# Side-chain swaps in a nanobody against an ABM domain protein

The target is a bacterial protein containing an ABM domain.

Target sequence: MEVFCVTVEYEGVRPSDNYTSFTLWATLEGARRALKQERKDILKKPGWSEDTIEADEDDRFSATIDEYYSESYNVTISKEPVHE

The site centers on the target's strand from Tyr19 to Trp25, along with nearby Val3 and Cys5 and the C-terminal stretch from Glu80 to His83. The binder is a nanobody, numbered sequentially along its chain.

Starting binder sequence: QVQLVESGGGLVQAGGSLRLSCAVSGRTSSTALLGWFRQAPGKEREFVATIVTIIDKTLYADSVKGRFTISRDTAKNMVFLQMNSLKIEDTALYYCAVAESAFGIILPRPESYDYWGQGTQVTVSS

Backbone model:
Amino acid sequence: MEVFCVTVEYEGVRPSDNYTSFTLWATLEGARRALKQERKDILKKPGWSEDTIEADEDDRFSATIDEYYSESYNVTISKEPVHE
Amino acid sequence: QVQLVESGGGLVQAGGSLRLSCAVSGRTSSTALLGWFRQAPGKEREFVATIVTIIDKTLYADSVKGRFTISRDTAKNMVFLQMNSLKIEDTALYYCAVAESAFGIILPRPESYDYWGQGTQVTVSS
């Protein structure tokens, strides 16, 4: 049996601003819906737009701002085996 | 009905190490997340580390990666946090937390956890 994990990674201007979050989903469809929501929420943030997108796939989204300092988001879906 | 008791806190010099323990007791139907959080005075409760039991995966806050290790002893119903290379910024009240479900929940958020201990104080001095 497998579950689907949506991972959000943010690399900020300062290392102290970096974060990673996880959500677990029973279905790939749920995970993809969650990824789409993360995409939408990221693109609403000041400075982020469709021009910042580097990958925009069903299972992966990434965006980068690299003007004066580099900032990036990376959202991925992975399949994980369930252990008992 | 789940009770969590933390222990192992104390005063330690910067650069030192400390090991926290959490005894999980009571009637548990399932435990999906076993985690550690911390709270410094005047700040919100902050994620430190969690174990996602059903996939045997650990997550760490970026501020503690490489310095802290979460582990568990399933037979004894214990959760541990090994803290190395301690910094003054690590000073906080450390909480053990448990969640019955991990699905659809943002794992670093305190709202994702159902049961909490009373906390154990860690104070890091220069």

Initially, the binder's CDR3 loop forms backbone hydrogen bonds with target Phe22 and Leu24, while CDR2 reaches target Phe22, Leu24, Glu80 and His83. Each mutant is built from the incumbent, the best design so far, and compared with it. Every structure and binding outcome here is computed, and none is measured.

Mutant 1. Leu59Tyr in CDR2 with Gly104Pro in CDR3 is expected to raise affinity greatly, and this mutant becomes the incumbent. Tyr59 keeps the leucine's contact with target Phe22 and adds Cys5. Proline, which has no backbone NH, gives up the glycine's hydrogen bond with target Leu24 and rests against Trp25. Binder Asp62 also gains a hydrogen bond to the backbone of target Thr20. Added ring contacts and a stiffer loop may both help, but the swaps arrive together, so neither can take the credit.

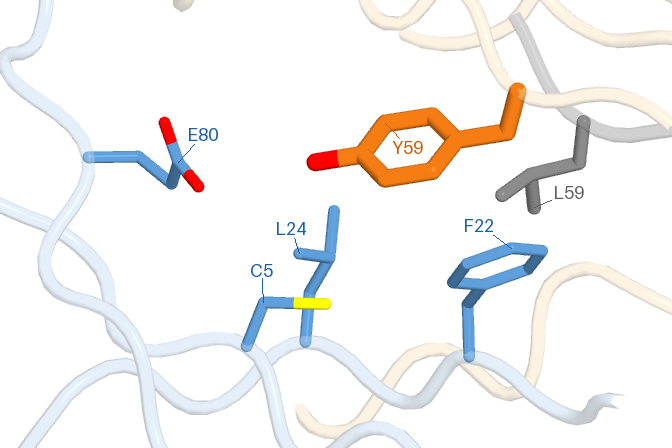
Leu59Tyr near target Cys5, Phe22, Leu24 and Glu80, with the old side chain gray, the new one orange and target residues blue. Dashes in these pictures mark polar contacts in a single prediction; the discussion ignores those that don't recur across predictions.

Mutant 2. Per the model, binding after Pro108Asn in CDR3 moves upward, and the swap is kept. Proline simply lies against target Ser21. Asparagine holds that contact and adds hydrogen bonds to the backbone of target Thr20 and Phe22. A small amide suits the exposed polar groups of a strand, which probably outweighs binder Tyr59 losing touch with target Cys5.

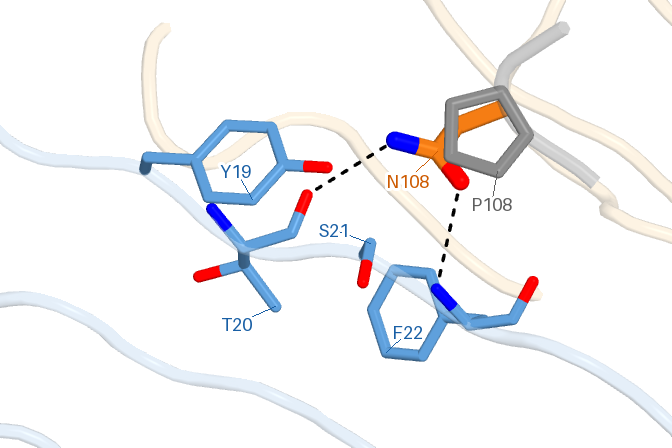
Pro108Asn beside target Tyr19, Thr20, Ser21 and Phe22.

Mutant 3. If the binder acquires Asp56Leu in CDR2 and Phe103Met in CDR3, the predicted complex is far less stable, so the incumbent stays. Leu56 makes fuller contact with target His83 than the aspartate does. However, Phe103 spans target Val3, Leu24, Trp25 and Ala26, whereas methionine reaches only Phe22 and Leu24, and the binder changes position. Losing the broad ring is a plausible cause, though this pair cannot isolate it.

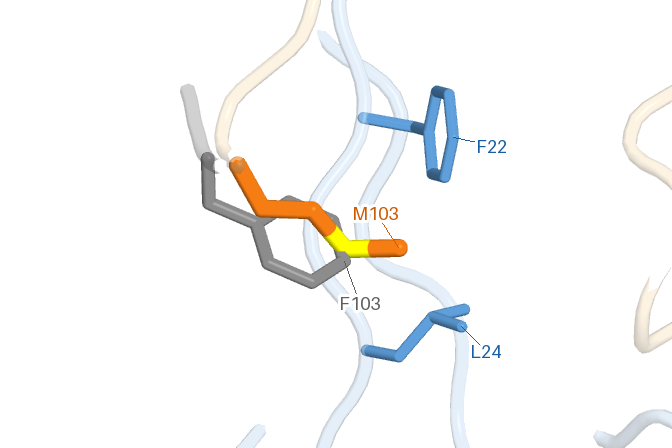
Phe103Met near target Phe22 and Leu24, with the old binder laid onto the new pose.

Mutant 4. Asn108Trp is expected to lower affinity sharply and is dropped. Tryptophan still touches target Ser21 but forfeits the hydrogen bonds to the backbone of Thr20 and Phe22. New nonpolar contacts elsewhere do not compensate, suggesting that well-placed polar groups matter more here than bulk.

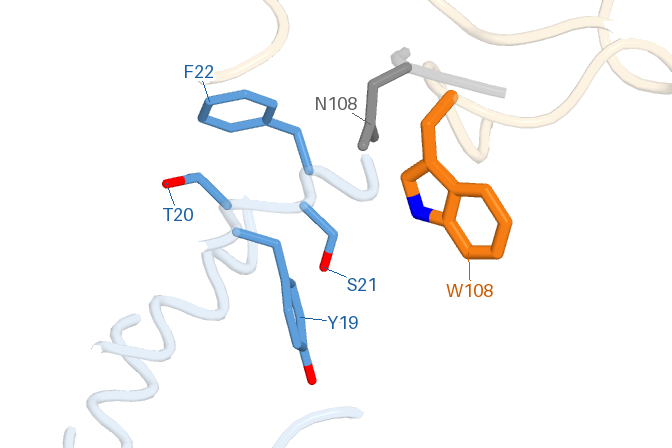
Asn108Trp beside target Tyr19, Thr20, Ser21 and Phe22.

Mutant 5. Modelled binding after Val52Ile and Tyr59Arg, both in CDR2, falls far below the incumbent's, and neither is kept. Residue 52 trades target Leu24 for Phe22, while Arg59 leaves Phe22 and only grazes Thr7 and Thr20. The binder resettles, pulling its Phe103 off target Trp25 and Ala26. Either the extra bulk or the flexible, charged arginine could be responsible.

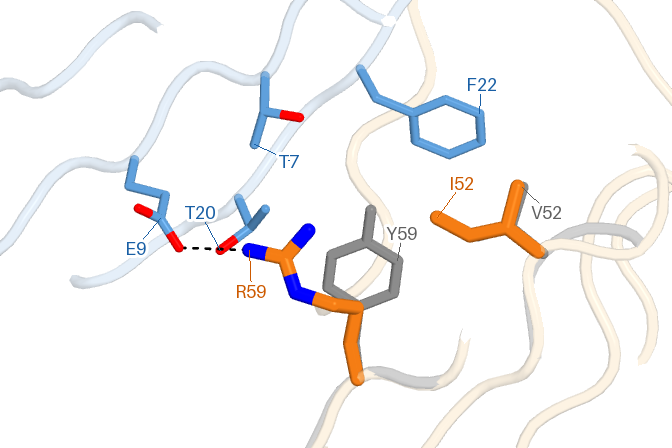
Tyr59Arg and Val52Ile with target Thr7, Glu9, Thr20 and Phe22, the old binder laid onto the new pose.

Mutant 6. With Phe103Lys, the complex is predicted to be much less stable, and the incumbent stands. The phenylalanine covers the patch around target Leu24 and Trp25, but lysine finds no lasting partner. As the binder moves, its Tyr59 leaves target Phe22 and its Asp62 releases Thr20. This single swap suggests that Phe103 anchors the wider interface.

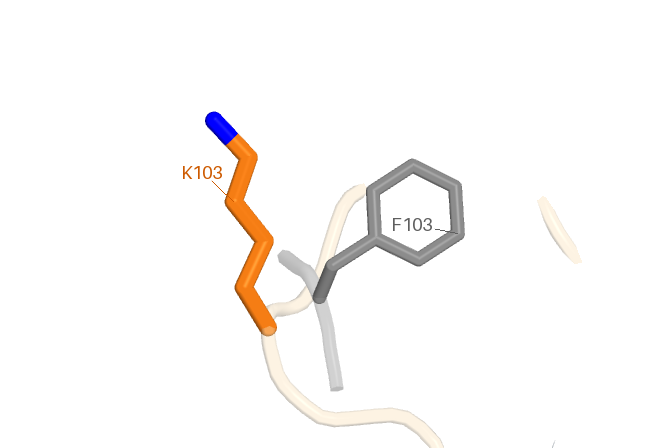
Phe103Lys with the old binder laid onto the new pose and no target residue close enough to draw.

Mutant 7. Phe103Leu is expected to weaken binding greatly and is discarded. Although nonpolar, leucine also fails to hold the phenylalanine's patch, and the binder slips in much the same way. Charge alone therefore seems not to explain the lysine result. The patch apparently needs the reach and flat face of a ring.

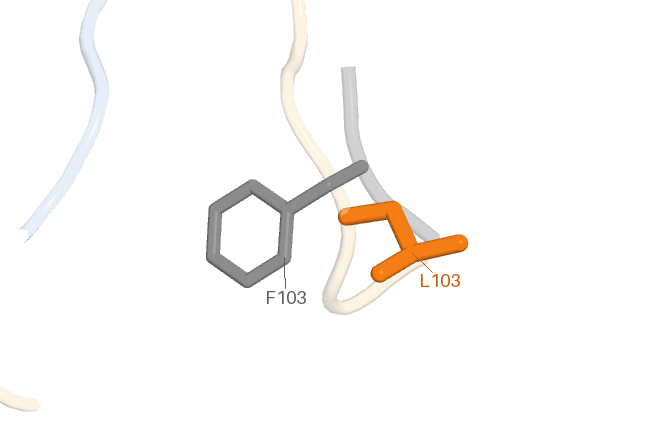
Phe103Leu with the old binder laid onto the new pose and no target residue near enough to appear.

Mutant 8. Per the model, binding after Tyr59Lys moves steeply downward, leaving the incumbent in place. Lysine still lies against target Phe22, but binder Val52 loses target Leu24. A flexible chain with a charged tip may be a poor substitute for tyrosine beside these nonpolar residues.

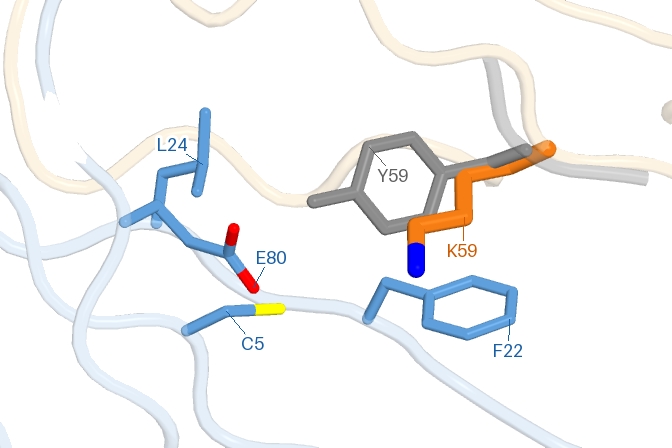
Tyr59Lys near target Cys5, Phe22, Leu24 and Glu80.

Mutant 9. Given Tyr59Trp, the computed complex is far less stable, so tyrosine stays. The larger ring sits against target Thr20 instead of Phe22. The binder reorients, and its Asp62 loses target Thr20 while its Phe103 loses Trp25. Being aromatic appears insufficient, perhaps because the indole is too wide for this arrangement.

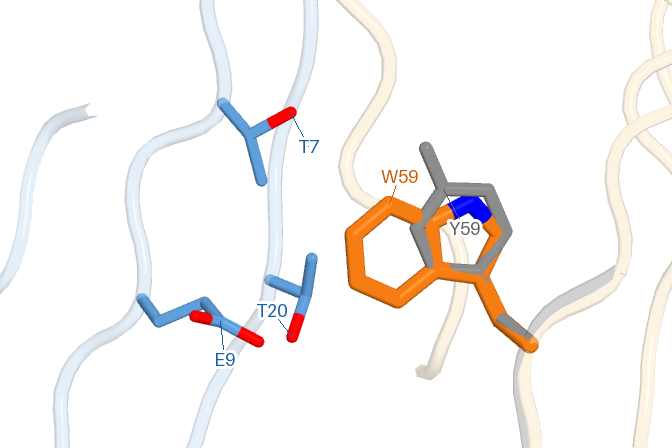
Tyr59Trp near target Thr7, Glu9 and Thr20, with the old binder laid onto the new pose.

Mutant 10. Tyr59Trp together with Pro104Tyr is expected to lower affinity, and the pair is set aside. Trp59 now touches both target Thr20 and Phe22, while residue 104 moves from target Trp25 to Thr23. The binder is again displaced. The loss is milder than with Tyr59Trp alone, so Tyr104 may partly offset it, but its effect alongside Tyr59 is untested.

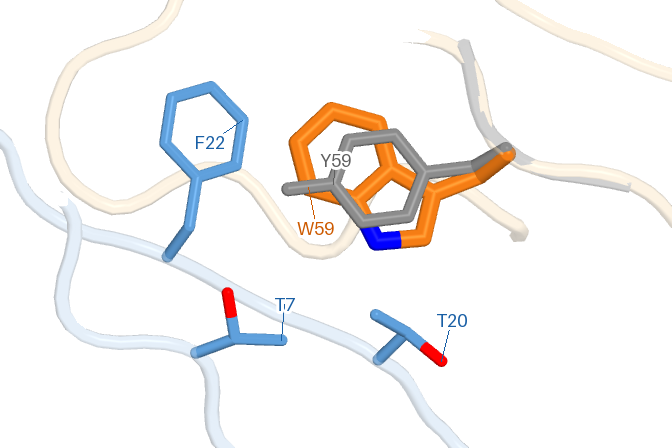
Tyr59Trp near target Thr7, Thr20 and Phe22, with the old binder laid onto the new pose.

Mutant 11. Predicted binding after Tyr59Phe drops well below the incumbent's, and the swap is rejected. Only the hydroxyl is removed, and the ring still meets target Phe22, although binder Asn108 loses its hydrogen bond to that residue's backbone. The hydroxyl has no evident bonding partner on the target, so the contacts leave the size of this loss unexplained.

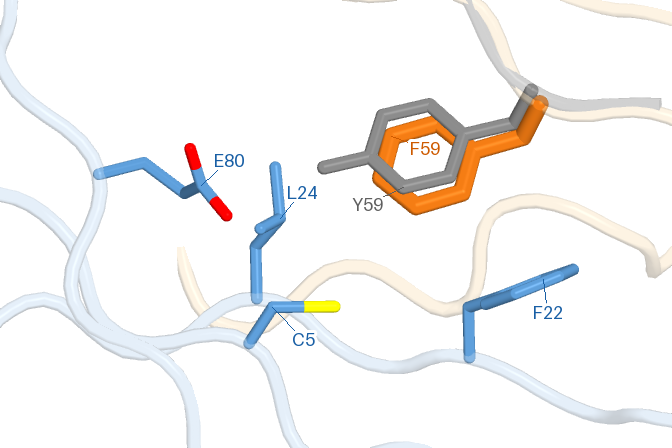
Tyr59Phe near target Cys5, Phe22, Leu24 and Glu80.

Mutant 12. Once the binder carries Ile106Phe in CDR3, the modelled complex is much less stable, and the incumbent holds. Isoleucine rests on target Thr23, whereas phenylalanine lands farther along the strand, at Tyr19 and Ser21. The binder shifts, and its Tyr59 comes off target Phe22. The ring may be too large to sit over Thr23.

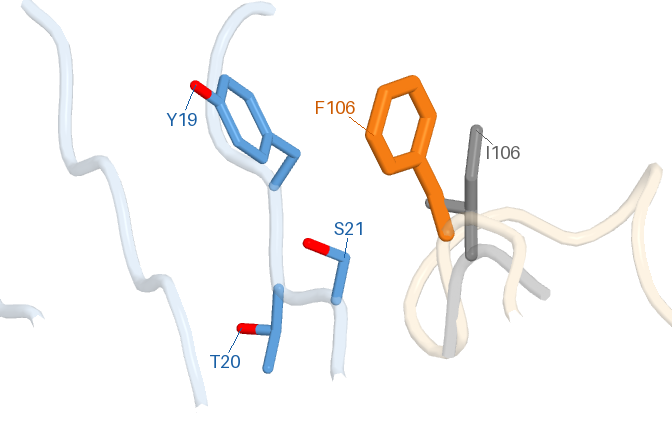
Ile106Phe near target Tyr19, Thr20 and Ser21, with the old binder laid onto the new pose.

Mutant 13. Tyr59Leu, which restores the starting residue, is expected to lower affinity and is not adopted. Leucine still touches target Phe22, but binder Val52, Asp62 and Asn108 lose contacts with target Leu24, Thr20 and Ser21, respectively. Tyrosine thus seems to contribute in its own right, perhaps by positioning its neighbors. Why leucine costs less than phenylalanine is unclear.

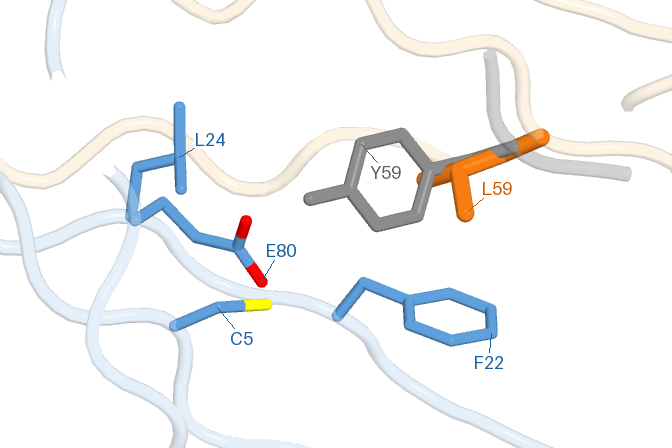
Tyr59Leu near target Cys5, Phe22, Leu24 and Glu80.

Mutant 14. Per the model, binding after Phe103Ile and Asn108Thr moves sharply downward, and both are dropped. Ile103 abandons the phenylalanine's patch and just brushes target Phe22. In the displaced binder, Thr108 lies against target Tyr19 and Thr20, keeping the hydrogen bond to Thr20's backbone but losing the one to Phe22. The result resembles the other swaps at 103, so it says little about threonine itself.

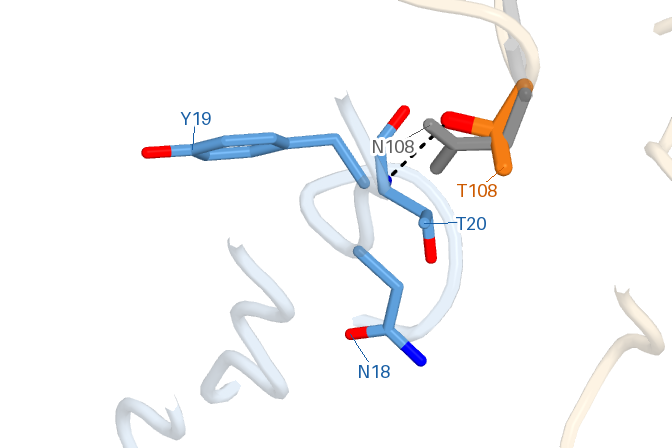
Asn108Thr near target Asn18, Tyr19 and Thr20, with the old binder laid onto the new pose.

Mutant 15. With Ile105Val and Ile106Thr in CDR3, the complex is predicted to be more stable, making this the new incumbent. Val105 keeps the isoleucine's backbone hydrogen bond with target Leu24 and also nestles against that residue. Thr106 turns a nonpolar contact with target Thr23 into a hydrogen bond. Both residues are compact and beta-branched, which suits pairing with a strand, but their contributions cannot be separated.

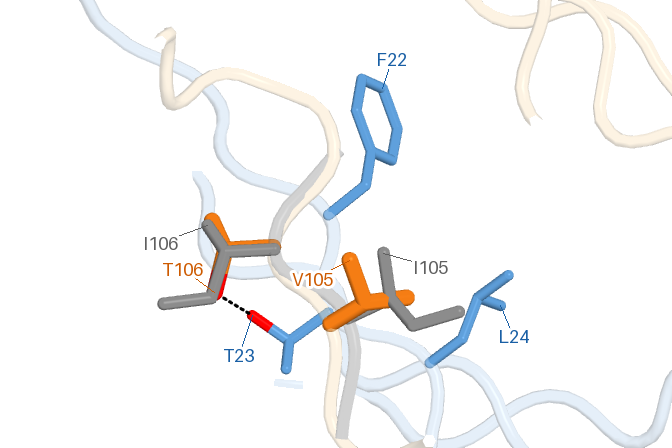
Ile105Val and Ile106Thr beside target Phe22, Thr23 and Leu24.

Mutant 16. Tyr59Glu is expected to reduce affinity greatly, so it goes no further. Glutamate stays against target Phe22, and binder Asn108 gains contact there too. No lost contact accounts for the drop. One possibility is that a carboxylate is costly beside a nonpolar ring and near the target's acidic Glu80.

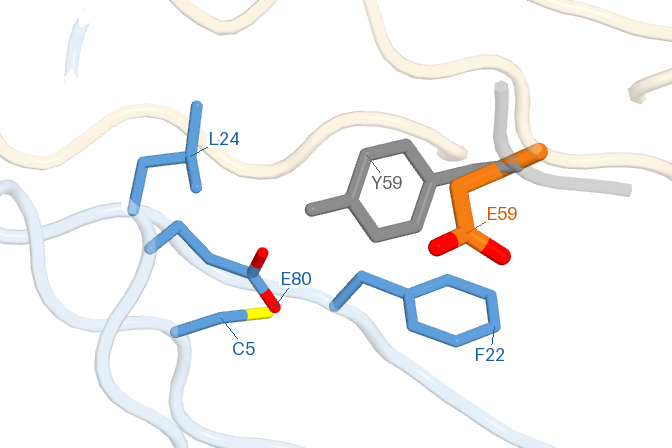
Tyr59Glu near target Cys5, Phe22, Leu24 and Glu80.

Mutant 17. Computed binding after Thr106Leu and Asn108Leu falls steeply, and the incumbent remains. Leu106 touches target Thr23, and Leu108 touches target Ser21 and Phe22, but the hydrogen bonds made by threonine and asparagine vanish. Nonpolar contact seems a poor replacement along this part of the strand, though the share of each swap is unknown.

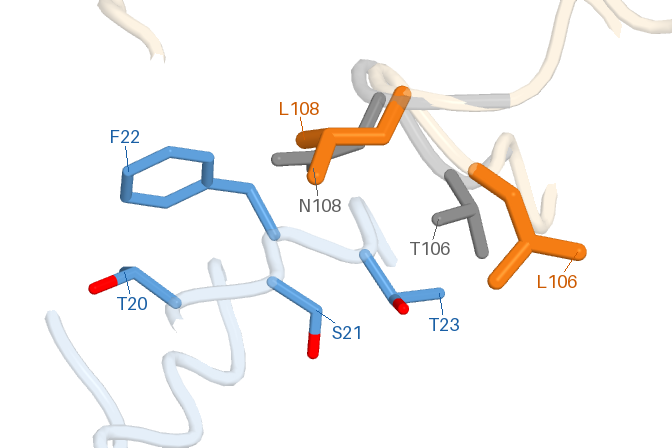
Asn108Leu and Thr106Leu beside target Thr20, Ser21, Phe22 and Thr23.

Mutant 18. If the binder acquires Ile54Tyr in CDR2, the predicted complex is more stable, and the swap is carried forward. Tyrosine preserves the isoleucine's contact with target Val82 and its backbone hydrogen bond with His83, while extending to Val3. Bridging the target's two terminal segments probably outweighs binder Leu107 losing contact with target Leu24.

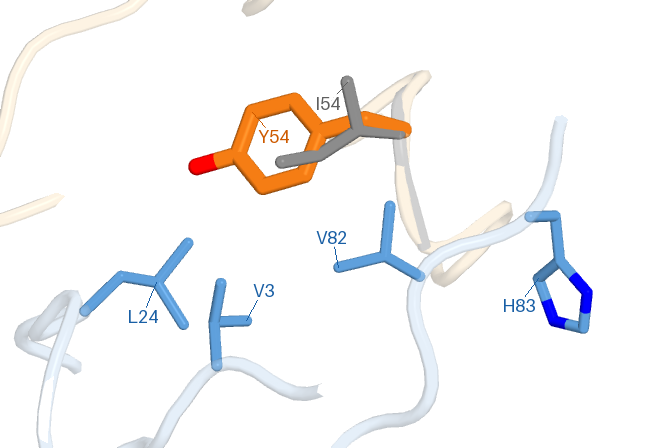
Ile54Tyr among target Val3, Leu24, Val82 and His83.

Mutant 18 is the best design overall. It combines Ile54Tyr, Leu59Tyr, Gly104Pro, Ile105Val, Ile106Thr and Pro108Asn, has a confidently modelled interface, and is predicted to bind far better than the starting nanobody.

Final binder sequence: QVQLVESGGGLVQAGGSLRLSCAVSGRTSSTALLGWFRQAPGKEREFVATIVTYIDKTYYADSVKGRFTISRDTAKNMVFLQMNSLKIEDTALYYCAVAESAFPVTLNRPESYDYWGQGTQVTVSS

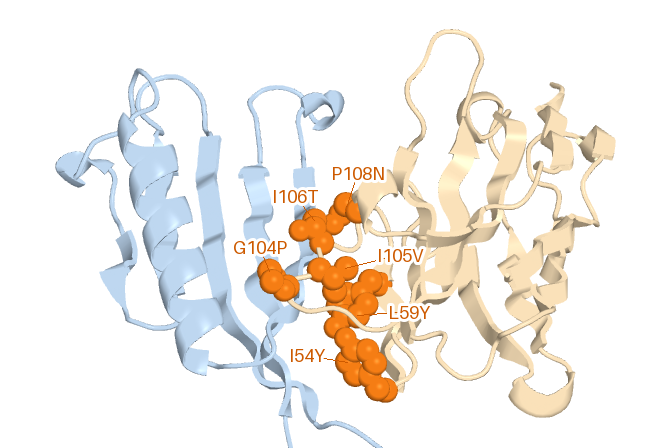
The whole final complex, with the target pale blue, the binder pale orange and side chains that differ from the start as orange spheres.

The predictions favor a binder that pairs with the target's strand and holds aromatic rings on either side. In CDR3, Phe103 covers target Val3, Leu24, Trp25 and Ala26, with Pro104 also against Trp25. Binder Val105 and Leu107 supply backbone hydrogen bonds and nonpolar contact at target Leu24 and Phe22. Small polar side chains suit the positions alongside: Asn108 bonds to the backbone of target Thr20 and Phe22, and Thr106 to target Thr23, although Thr106, Val105 and Pro104 were each introduced only as part of a pair.

In CDR2, the predictions favor tyrosine specifically at 59, against target Phe22, and tyrosine over isoleucine at 54, between target Val3 and Val82. The binder's Val52 against target Leu24, its Lys57 salt bridge with target Glu80 and its framework Asp62 bond to target Thr20 complete the arrangement. The predictions argue against replacing Phe103 with a nonaromatic residue, putting bulky nonpolar groups at 106 or 108, and exchanging Tyr59 for a charged residue, leucine or even another aromatic.